A nanobody against a cupin domain of Haloferax sulfurifontis

A histidine on an early strand of the target, with a methionine beside it and a loop carrying two more histidines nearby, marked the site studied here. The target was a cupin type-2 domain-containing protein from Haloferax sulfurifontis, and the binder was a nanobody. All structures and effects reported here were predictions from a structural model, plausible but untested by experiment.

Target sequence: MVEHAALADLPPVMHASVFETDRPKTVRLRLEAGDEVPAHSHPGFDIVFHVVDGRMELTLDGETHEVAAGELMRFGGDRDISPRAPVDCSAVLVFAPTADD

Starting nanobody: QVQLVESGGGSVQAGGSLRLSCAASGYTISKNINAWFRQAPGKGDERVAVINEVIFMRNYADSVKGRFTISQDNAKNTVYLQMNSLKPEDTALYYCASNPSGIARSKFDNWGQGTQVTVSS

Folding the sequences together gives this model.
Amino acid sequence: MVEHAALADLPPVMHASVFETDRPKTVRLRLEAGDEVPAHSHPGFDIVFHVVDGRMELTLDGETHEVAAGELMRFGGDRDISPRAPVDCSAVLVFAPTADD
Amino acid sequence: QVQLVESGGGSVQAGGSLRLSCAASGYTISKNINAWFRQAPGKGDERVAVINEVIFMRNYADSVKGRFTISQDNAKNTVYLQMNSLKPEDTALYYCASNPSGIARSKFDNWGQGTQVTVSS
Repeated sequence: MVEHAALADLPPVMHASVFETDRPKTVRLRLEAGDEVPAHSHPGFDIVFHVVDGRMELTLDGETHEVAAGELMRFGGDRDISPRAPVDCSAVLVFAPTADD
Repeated sequence: QVQLVESGGGSVQAGGSLRLSCAASGYTISKNINAWFRQAPGKGDERVAVINEVIFMRNYADSVKGRFTISQDNAKNTVYLQMNSLKPEDTALYYCASNPSGIARSKFDNWGQGTQVTVSS
């Protein structure tokens, strides 16, 4: 089955599921200036993090990376992850299950 | 109409356990940010735990980490707080909250009325 979505049609919530499938799970993160997501992890996944609008400060295991619109990061979900918004911003996240070792 | 109704509070001796429930109606918790807050007498609110299953996220206040567990049952539209190894310092009114937009206390627009937890030494 093929799914098609427009980011503009997603509800104005912090985390919106982009597709119905969770393989891979795709989420649009939306933050207002000053917002942050508390540190958390996603064991069993690798994360592709694509900033679409604005910019984010992404803290991974205590190290902060600035990610601007049009930029991507990839990292393991076993890290402690905390996005913060210095400005209104949005990103698309893809949660890719890790395969067997 | 949105309602959040807490239950499971009560009195327990130090070292004991309680499980709080927060049943939602008129509102679907599965796609939202759900949290437990507590307020002890003479103190401000403390966010005890937060859950967002859309991204598999759970986070806890340092004061309860390792002792409390937040969870939710989407089929029952209910959020839980399992509280173990309770201490007198955990005595407070516990209440749940939910919102779709953010983590800051000011973002939460749906609140329960609370359930009292009293821990005696």

Residues were numbered sequentially along each chain, not by an antibody scheme. Every replacement was in the nanobody, and each mutant was made from, and compared with, the running best, initially the starting design.

The first mutant combined Ile55→Thr in CDR2 with Pro100→Asp in CDR3. Ile55 had packed against the target's His15, Val27, His40 and Phe95, with a backbone hydrogen bond to His42. Pro100 had rested on the target's Val13 and shared a backbone hydrogen bond with Met14. The pair was predicted to weaken binding greatly, and no reliable pose emerged. Both replacements put polar groups at nonpolar contacts, and either could have been responsible.

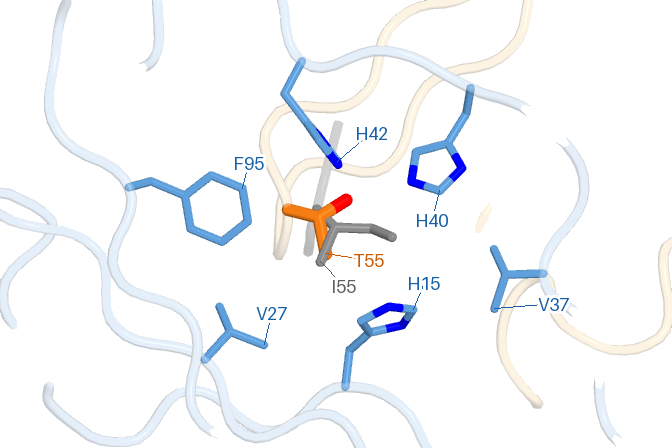
Ile55→Thr among the target's His15, Val27, His40 and Phe95, with the old side chain gray, the new one orange and target residues blue. Here and below, any dashes link polar atoms that lie close in one sampled model; the text goes by what most predictions agree on, which may be fewer bonds.

Asn59→Thr was then paired with Pro100→Trp. Asn59, in CDR2, had lain against the target's Pro38 and hydrogen-bonded to the backbone of Ala39. This mutant was expected to be a much weaker binder, and the model could not place it with confidence. Tryptophan may have been too bulky so close to the target's backbone, or threonine too short to reach Ala39.

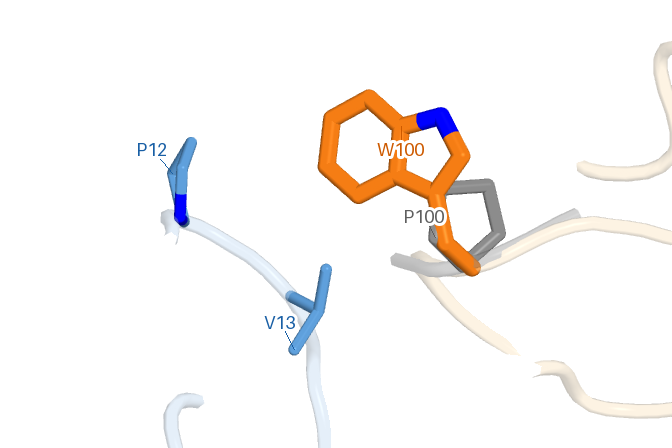
Pro100→Trp beside the target's Pro12 and Val13.

Ile55→Leu moved a branch point at the His15 contact, while Gly102→Tyr added a ring where CDR3 had only grazed the target's Met14. A large weakening of binding was predicted, again without a dependable pose. Glycine occupies little room and permits unusual backbone angles, so tyrosine may have crowded the loop, although leucine could also have contributed.

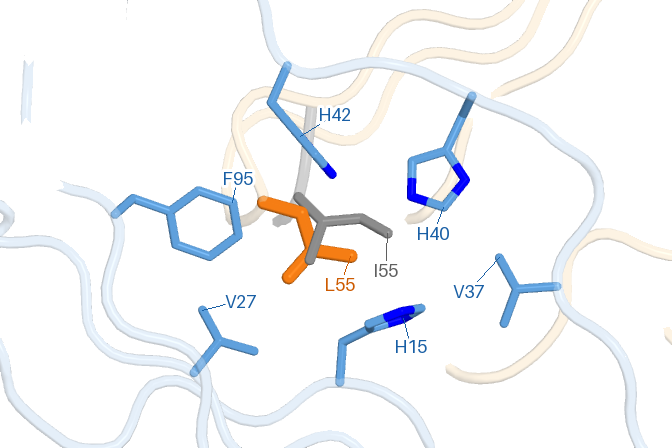
Ile55→Leu among the target's His15, Val27, His40 and Phe95.

Ser101→Arg and Ile103→Phe both lay in CDR3. Ser101 had brushed the target's Pro12 and Met14, and Ile103 had packed on Met14 and Pro38. The mutant was expected to be a much stronger binder and became the running best. Phe103 kept both contacts and added the target's His15 and Val37, whereas Arg101 remained peripheral, just reaching Asp35. The binder's Met57 gained contact with Pro38, and its Asn52 lost a hydrogen bond to His15. The ring's wider coverage was the likeliest explanation, though neither replacement was tested alone.

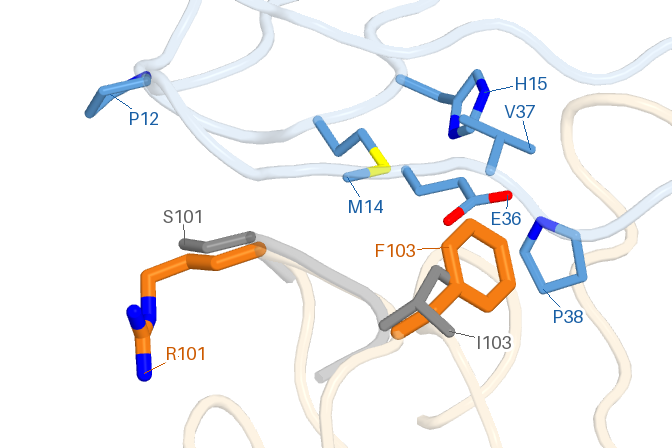
Ile103→Phe and Ser101→Arg near the target's Pro12, Met14, His15, Val37 and Pro38.

Arg101→Ser restored the original serine, and Gly102→Trp enlarged its neighbour; both outgoing residues had touched the target only lightly, around Met14. Together they were predicted to weaken binding sharply, leaving no credible pose. Serine had been compatible with the starting complex, which cast more suspicion on the tryptophan.

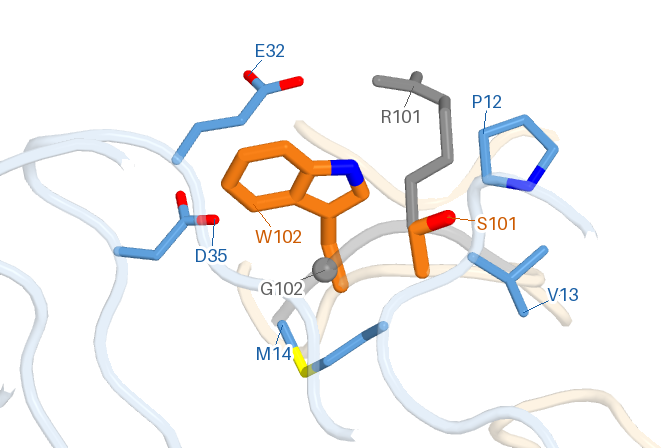
Gly102→Trp and Arg101→Ser near the target's Val13, Met14 and Asp35.

Asn52→Ser shortened a CDR2 residue that now only skimmed the target's His15, and Phe103→Ile removed the ring spanning Met14, His15, Val37 and Pro38. The result was expected to be a weaker binder. Ser52 hydrogen-bonded to His15, but Ile103 reached only Met14 and Pro38, and the binder's Met57 lost its packing on Pro38. The new bond apparently could not compensate for the lost packing.

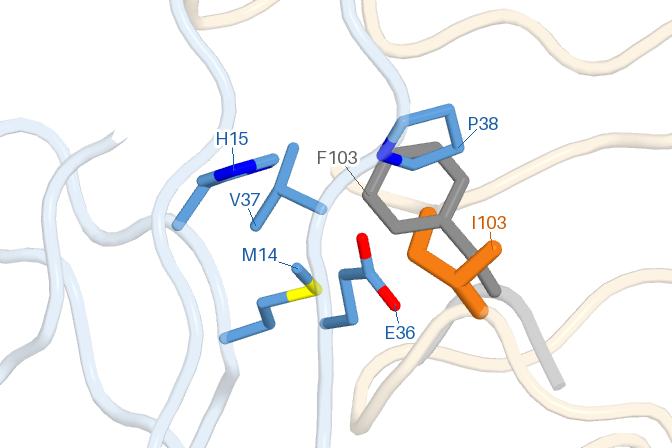
Phe103→Ile beside the target's Met14, His15, Val37 and Pro38.

Arg58→Leu was combined with Lys107→Asn. Arg58, in CDR2, had been in marginal contact with the target's Ala39 and His40, while Lys107, in CDR3, had formed salt bridges with Glu32 and Asp35. Binding was predicted to be far weaker. Leu58 stayed marginal and Asn107 found no lasting partner, although nearby CDR2 residues gained contacts. Losing the charge pairing probably mattered most, since asparagine is short and neutral.

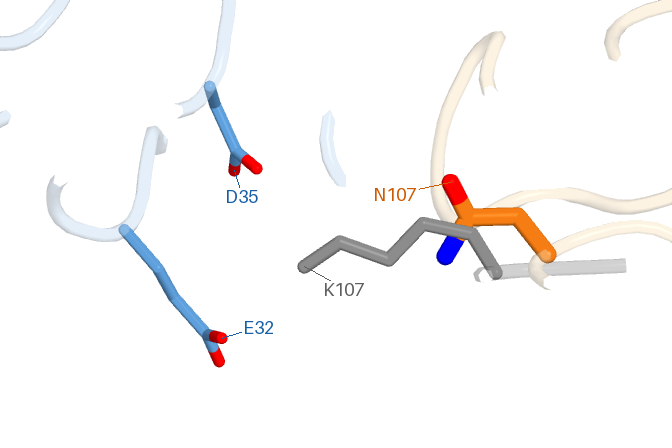
Lys107→Asn opposite the target's Glu32 and Asp35.

Ile55→Met and Asn59→His altered the residues packed against the target's His15 and Pro38, respectively. Predicted binding was essentially unchanged, and the running best was retained. Met55 still met His15, Val27 and Phe95, and packed on His42 instead of His40. His59 kept Pro38 but lost the bond to Ala39, while the binder's Asn52 gained packing and a hydrogen bond with His15. Flexible methionine seemed able to fill much the same space as isoleucine.

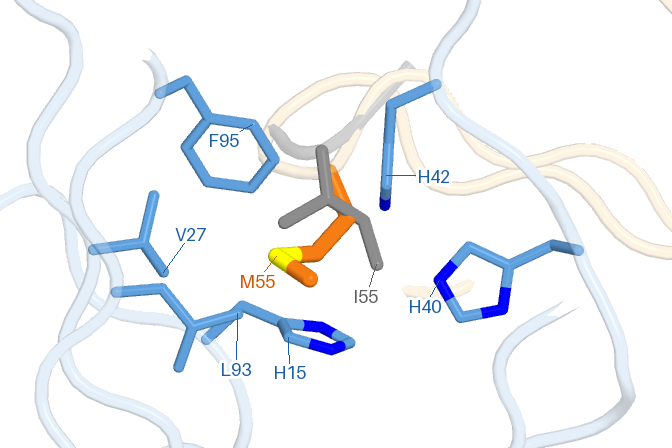
Ile55→Met among the target's His15, Val27, His40, His42 and Phe95.

Val54→Ile and Met57→Pro came next, both in CDR2. Val54 had packed on the target's His15 and Val27, and Met57 on Pro38 and His40. This mutant was expected to be a considerably weaker binder. Ile54 kept its partners and added a backbone hydrogen bond to the target's Lys25, but Pro57 held only His40, and the binder's Ile55 lost Phe95. Proline's rigid backbone may have distorted the loop.

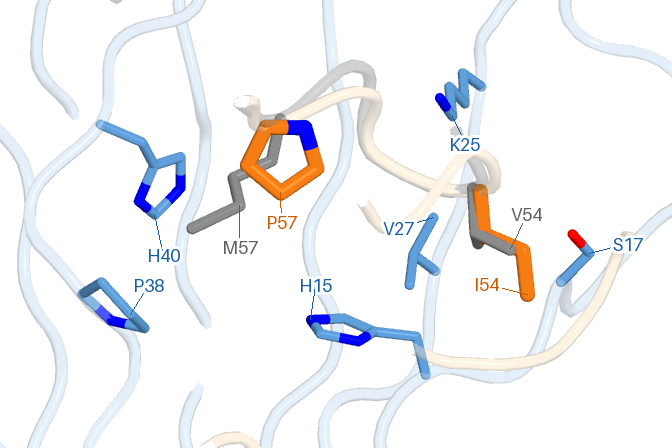
Val54→Ile and Met57→Pro near the target's His15, Val27, Pro38 and His40.

Phe56→Leu was made alongside Asn59→Trp. Phe56, which had packed on the target's Phe45 in the starting design, now only brushed Ser41 and His42; Asn59 still contacted Pro38 and Ala39. The pair was predicted to strengthen binding, and both replacements were carried forward. Leu56 settled against the target's Lys25 and Phe45, Trp59 lay on Pro38 without the Ala39 bond, and the binder's Met57 reached Val37. Leucine may have fitted more snugly, and aromatic rings pack well on proline, but the two contributions could not be separated.

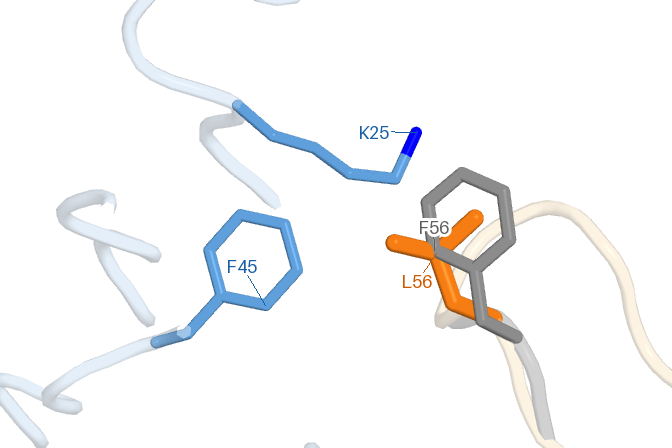
Phe56→Leu beside the target's Lys25 and Phe45.

Val54→Ile was next joined by Ile55→Leu. Both original residues had packed on the target's His15 and Val27, with Ile55 extending to His40 and Phe95. These replacements were predicted to weaken binding. Ile54 added the target's Ala16, and the binder's Ile33 and Asn52 gained contacts with His15, but Leu55 lost its packing on Val27, His40 and Phe95. Despite its equal size, leucine appeared to have the wrong shape for this pocket.

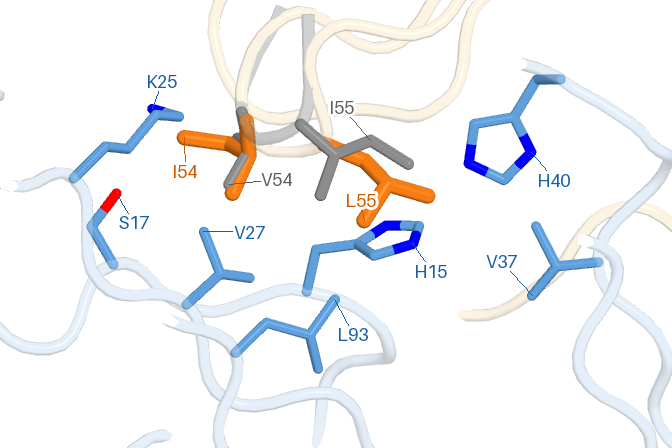
Ile55→Leu and Val54→Ile near the target's His15, Val27 and His40.

Glu53→Pro and Met57→Pro placed two prolines in CDR2. Glu53 had scarcely reached the target's Lys25, whereas Met57 had covered Val37, Pro38 and His40. The mutant was expected to be a far weaker binder and had no trustworthy pose. Proline restricts the backbone and lacks an amide hydrogen, so the loop may have lost the shape it needed.

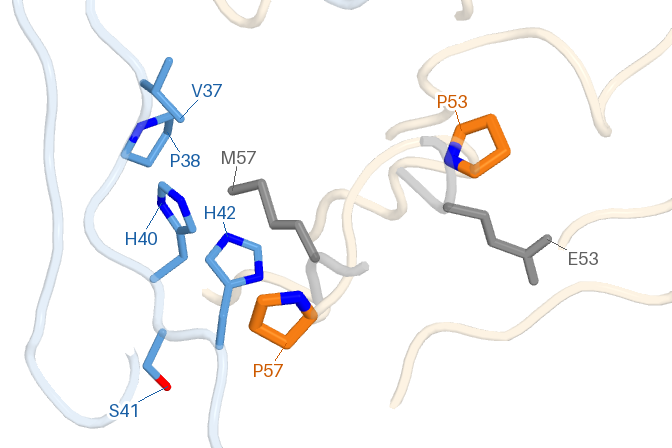
Met57→Pro and Glu53→Pro, with the target's Val37, Pro38, His40 and His42.

Met57→Leu changed the same side chain over the target's Val37, Pro38 and His40, and Phe103→Tyr added a hydroxyl to the ring on Met14, His15, Val37 and Pro38. A stronger binder was expected, and this mutant became the running best. Tyr103 preserved the ring's packing and hydrogen-bonded to His15, against which the binder's Ile33 and Asn52 now packed as well. Leu57 kept only His40. The gain plausibly came from the closer fit around His15, although leucine's share was unknown.

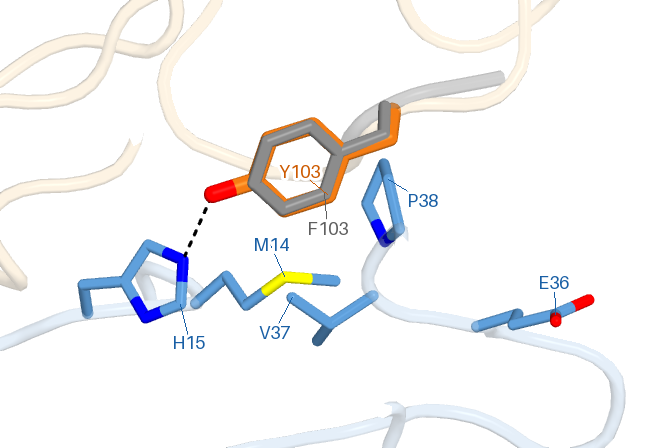
Phe103→Tyr beside the target's Met14, His15, Val37 and Pro38.

Pro100→Ile and Gly102→Leu introduced branched side chains where proline had met the target's Val13 and Met14 and glycine had grazed Met14. They were predicted to weaken binding severely, and no convincing complex was obtained. As with tyrosine and tryptophan, a side chain at position 102 may have found no room, though each had been accompanied by another replacement.

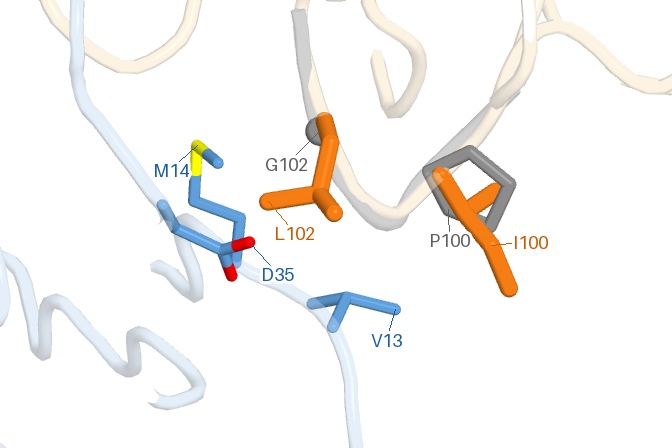
Pro100→Ile and Gly102→Leu near the target's Val13, Met14 and Asp35.

Leu57→Arg put a charge at the contact with the target's His40, and Tyr103→Ala removed the ring bonded to His15. Much weaker binding was predicted, with no reliable placement. Alanine could hardly have covered the surface from Met14 to Pro38, and arginine may have added to the cost.

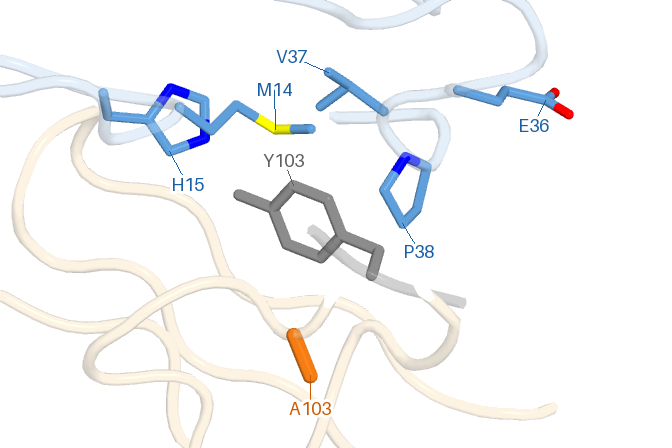
Tyr103→Ala, laid onto the earlier design's pose, with the target's Met14, His15, Val37 and Pro38.

The same two contacts were probed by Leu57→Thr and Tyr103→His. This mutant too was expected to be a much weaker binder, and its pose was uncertain. Both new side chains were smaller and more polar, and so presumably less suited to packing against the target.

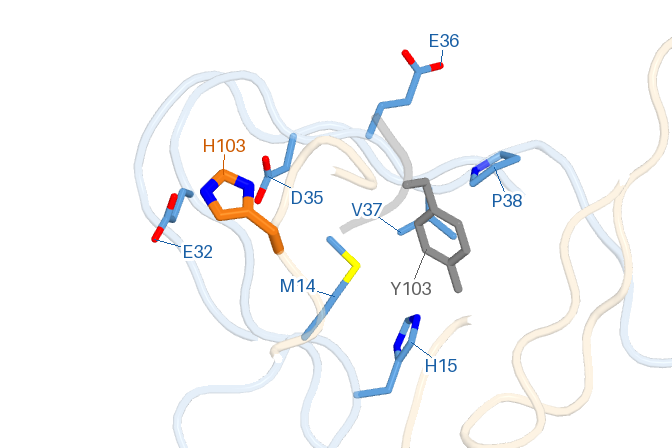
Tyr103→His, laid onto the earlier design's pose, with the target's Met14, His15, Val37 and Pro38.

Ile33→Val trimmed a CDR1 residue packed on the target's Met14 and His15, while Ile55→Leu revisited the pocket lined by His15, Val27, His40 and Phe95. The combination was predicted to weaken binding greatly. Both new residues touched the target only loosely, and the binder's Pro100 lost its packing on Val13. Asn52 gained a bond to His15 and Leu56 reached Phe95, but these apparently could not offset looser packing on both sides of His15.

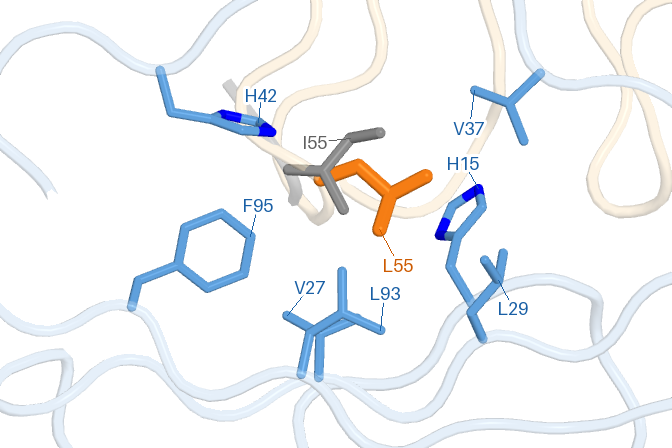
Ile55→Leu among the target's His15, Val27, His42 and Phe95.

Glu53→Val, at the slight contact with the target's Lys25, accompanied Tyr103→His, at the ring spanning Met14 to Pro38. A far weaker binder was expected, and the model found no dependable pose. Histidine had now fared poorly with two different partners, suggesting that it could not match tyrosine's reach or nonpolar surface.

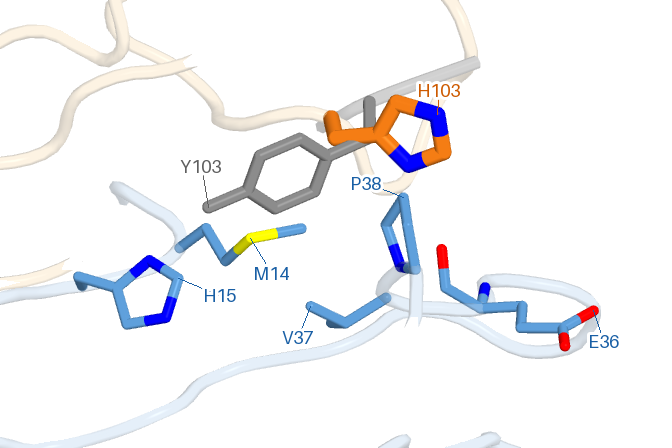
Tyr103→His beside the target's Met14, His15, Val37 and Pro38.

Val54→Ile, at the contact with the target's His15, Val27 and Lys25, was paired with Pro100→Asp, at Val13 and Met14. Binding was predicted to stay about the same, and the running best stood. Both residues kept their predecessors' contacts, though the binder's Ile33 lost Met14. Their apparent tolerance pointed to the partner replacements in earlier mutants, including Ile55→Thr, although the surrounding sequences differed.

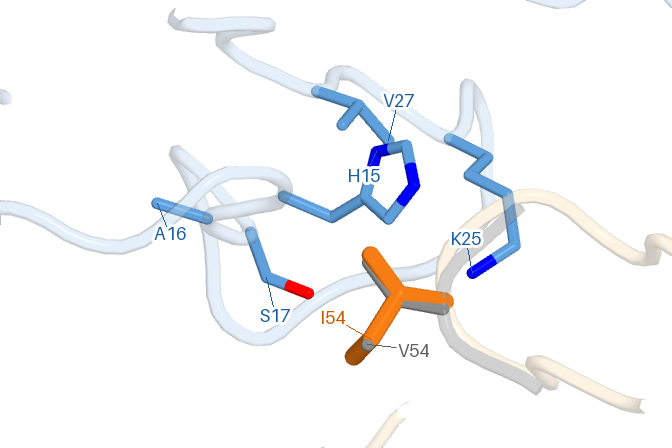
Val54→Ile near the target's His15, Lys25 and Val27.

The best design overall therefore carried Phe56→Leu, Met57→Leu, Asn59→Trp, Ser101→Arg and Ile103→Tyr. It was expected to be a much stronger binder than the starting nanobody, and its interface was modelled with confidence.

Final nanobody: QVQLVESGGGSVQAGGSLRLSCAASGYTISKNINAWFRQAPGKGDERVAVINEVILLRWYADSVKGRFTISQDNAKNTVYLQMNSLKPEDTALYYCASNPRGYARSKFDNWGQGTQVTVSS

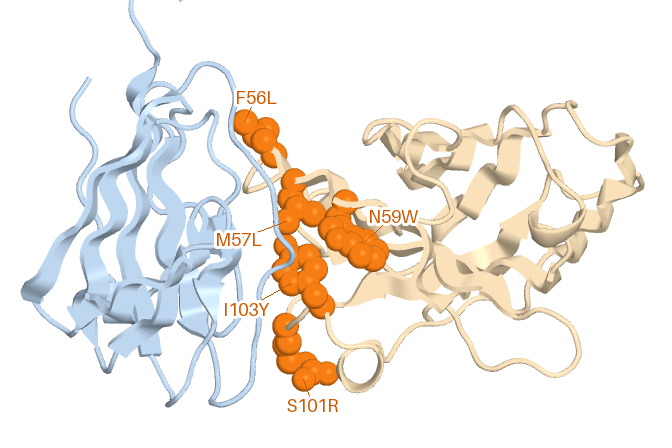
The whole final complex, with the target pale blue, the binder pale orange and the side chains that differ from the start as orange spheres.

The predictions favored a binder that enclosed the target's His15 with closely fitting side chains. Position 103 called for a large aromatic ring across Met14, His15, Val37 and Pro38, preferably tyrosine with its hydrogen bond. Position 55 suited isoleucine, or possibly methionine, reaching Val27 and Phe95, supported by isoleucine at 33 and valine or isoleucine at 54. Leucines at 56 and 57 and tryptophan at 59 extended the packing to the target's Phe45, His40 and Pro38, while lysine at 107 paired with Glu32 and Asp35. Position 100 kept its backbone bond to Met14 as either proline or aspartate.

Because all replacements came in pairs, the warnings were inferences. The predictions disfavored bulk in place of Gly102, proline at 57, leucine or threonine at 55, smaller residues at 103 and loss of the charge at 107. An extra hydrogen bond from position 52 did not appear to repay lost packing.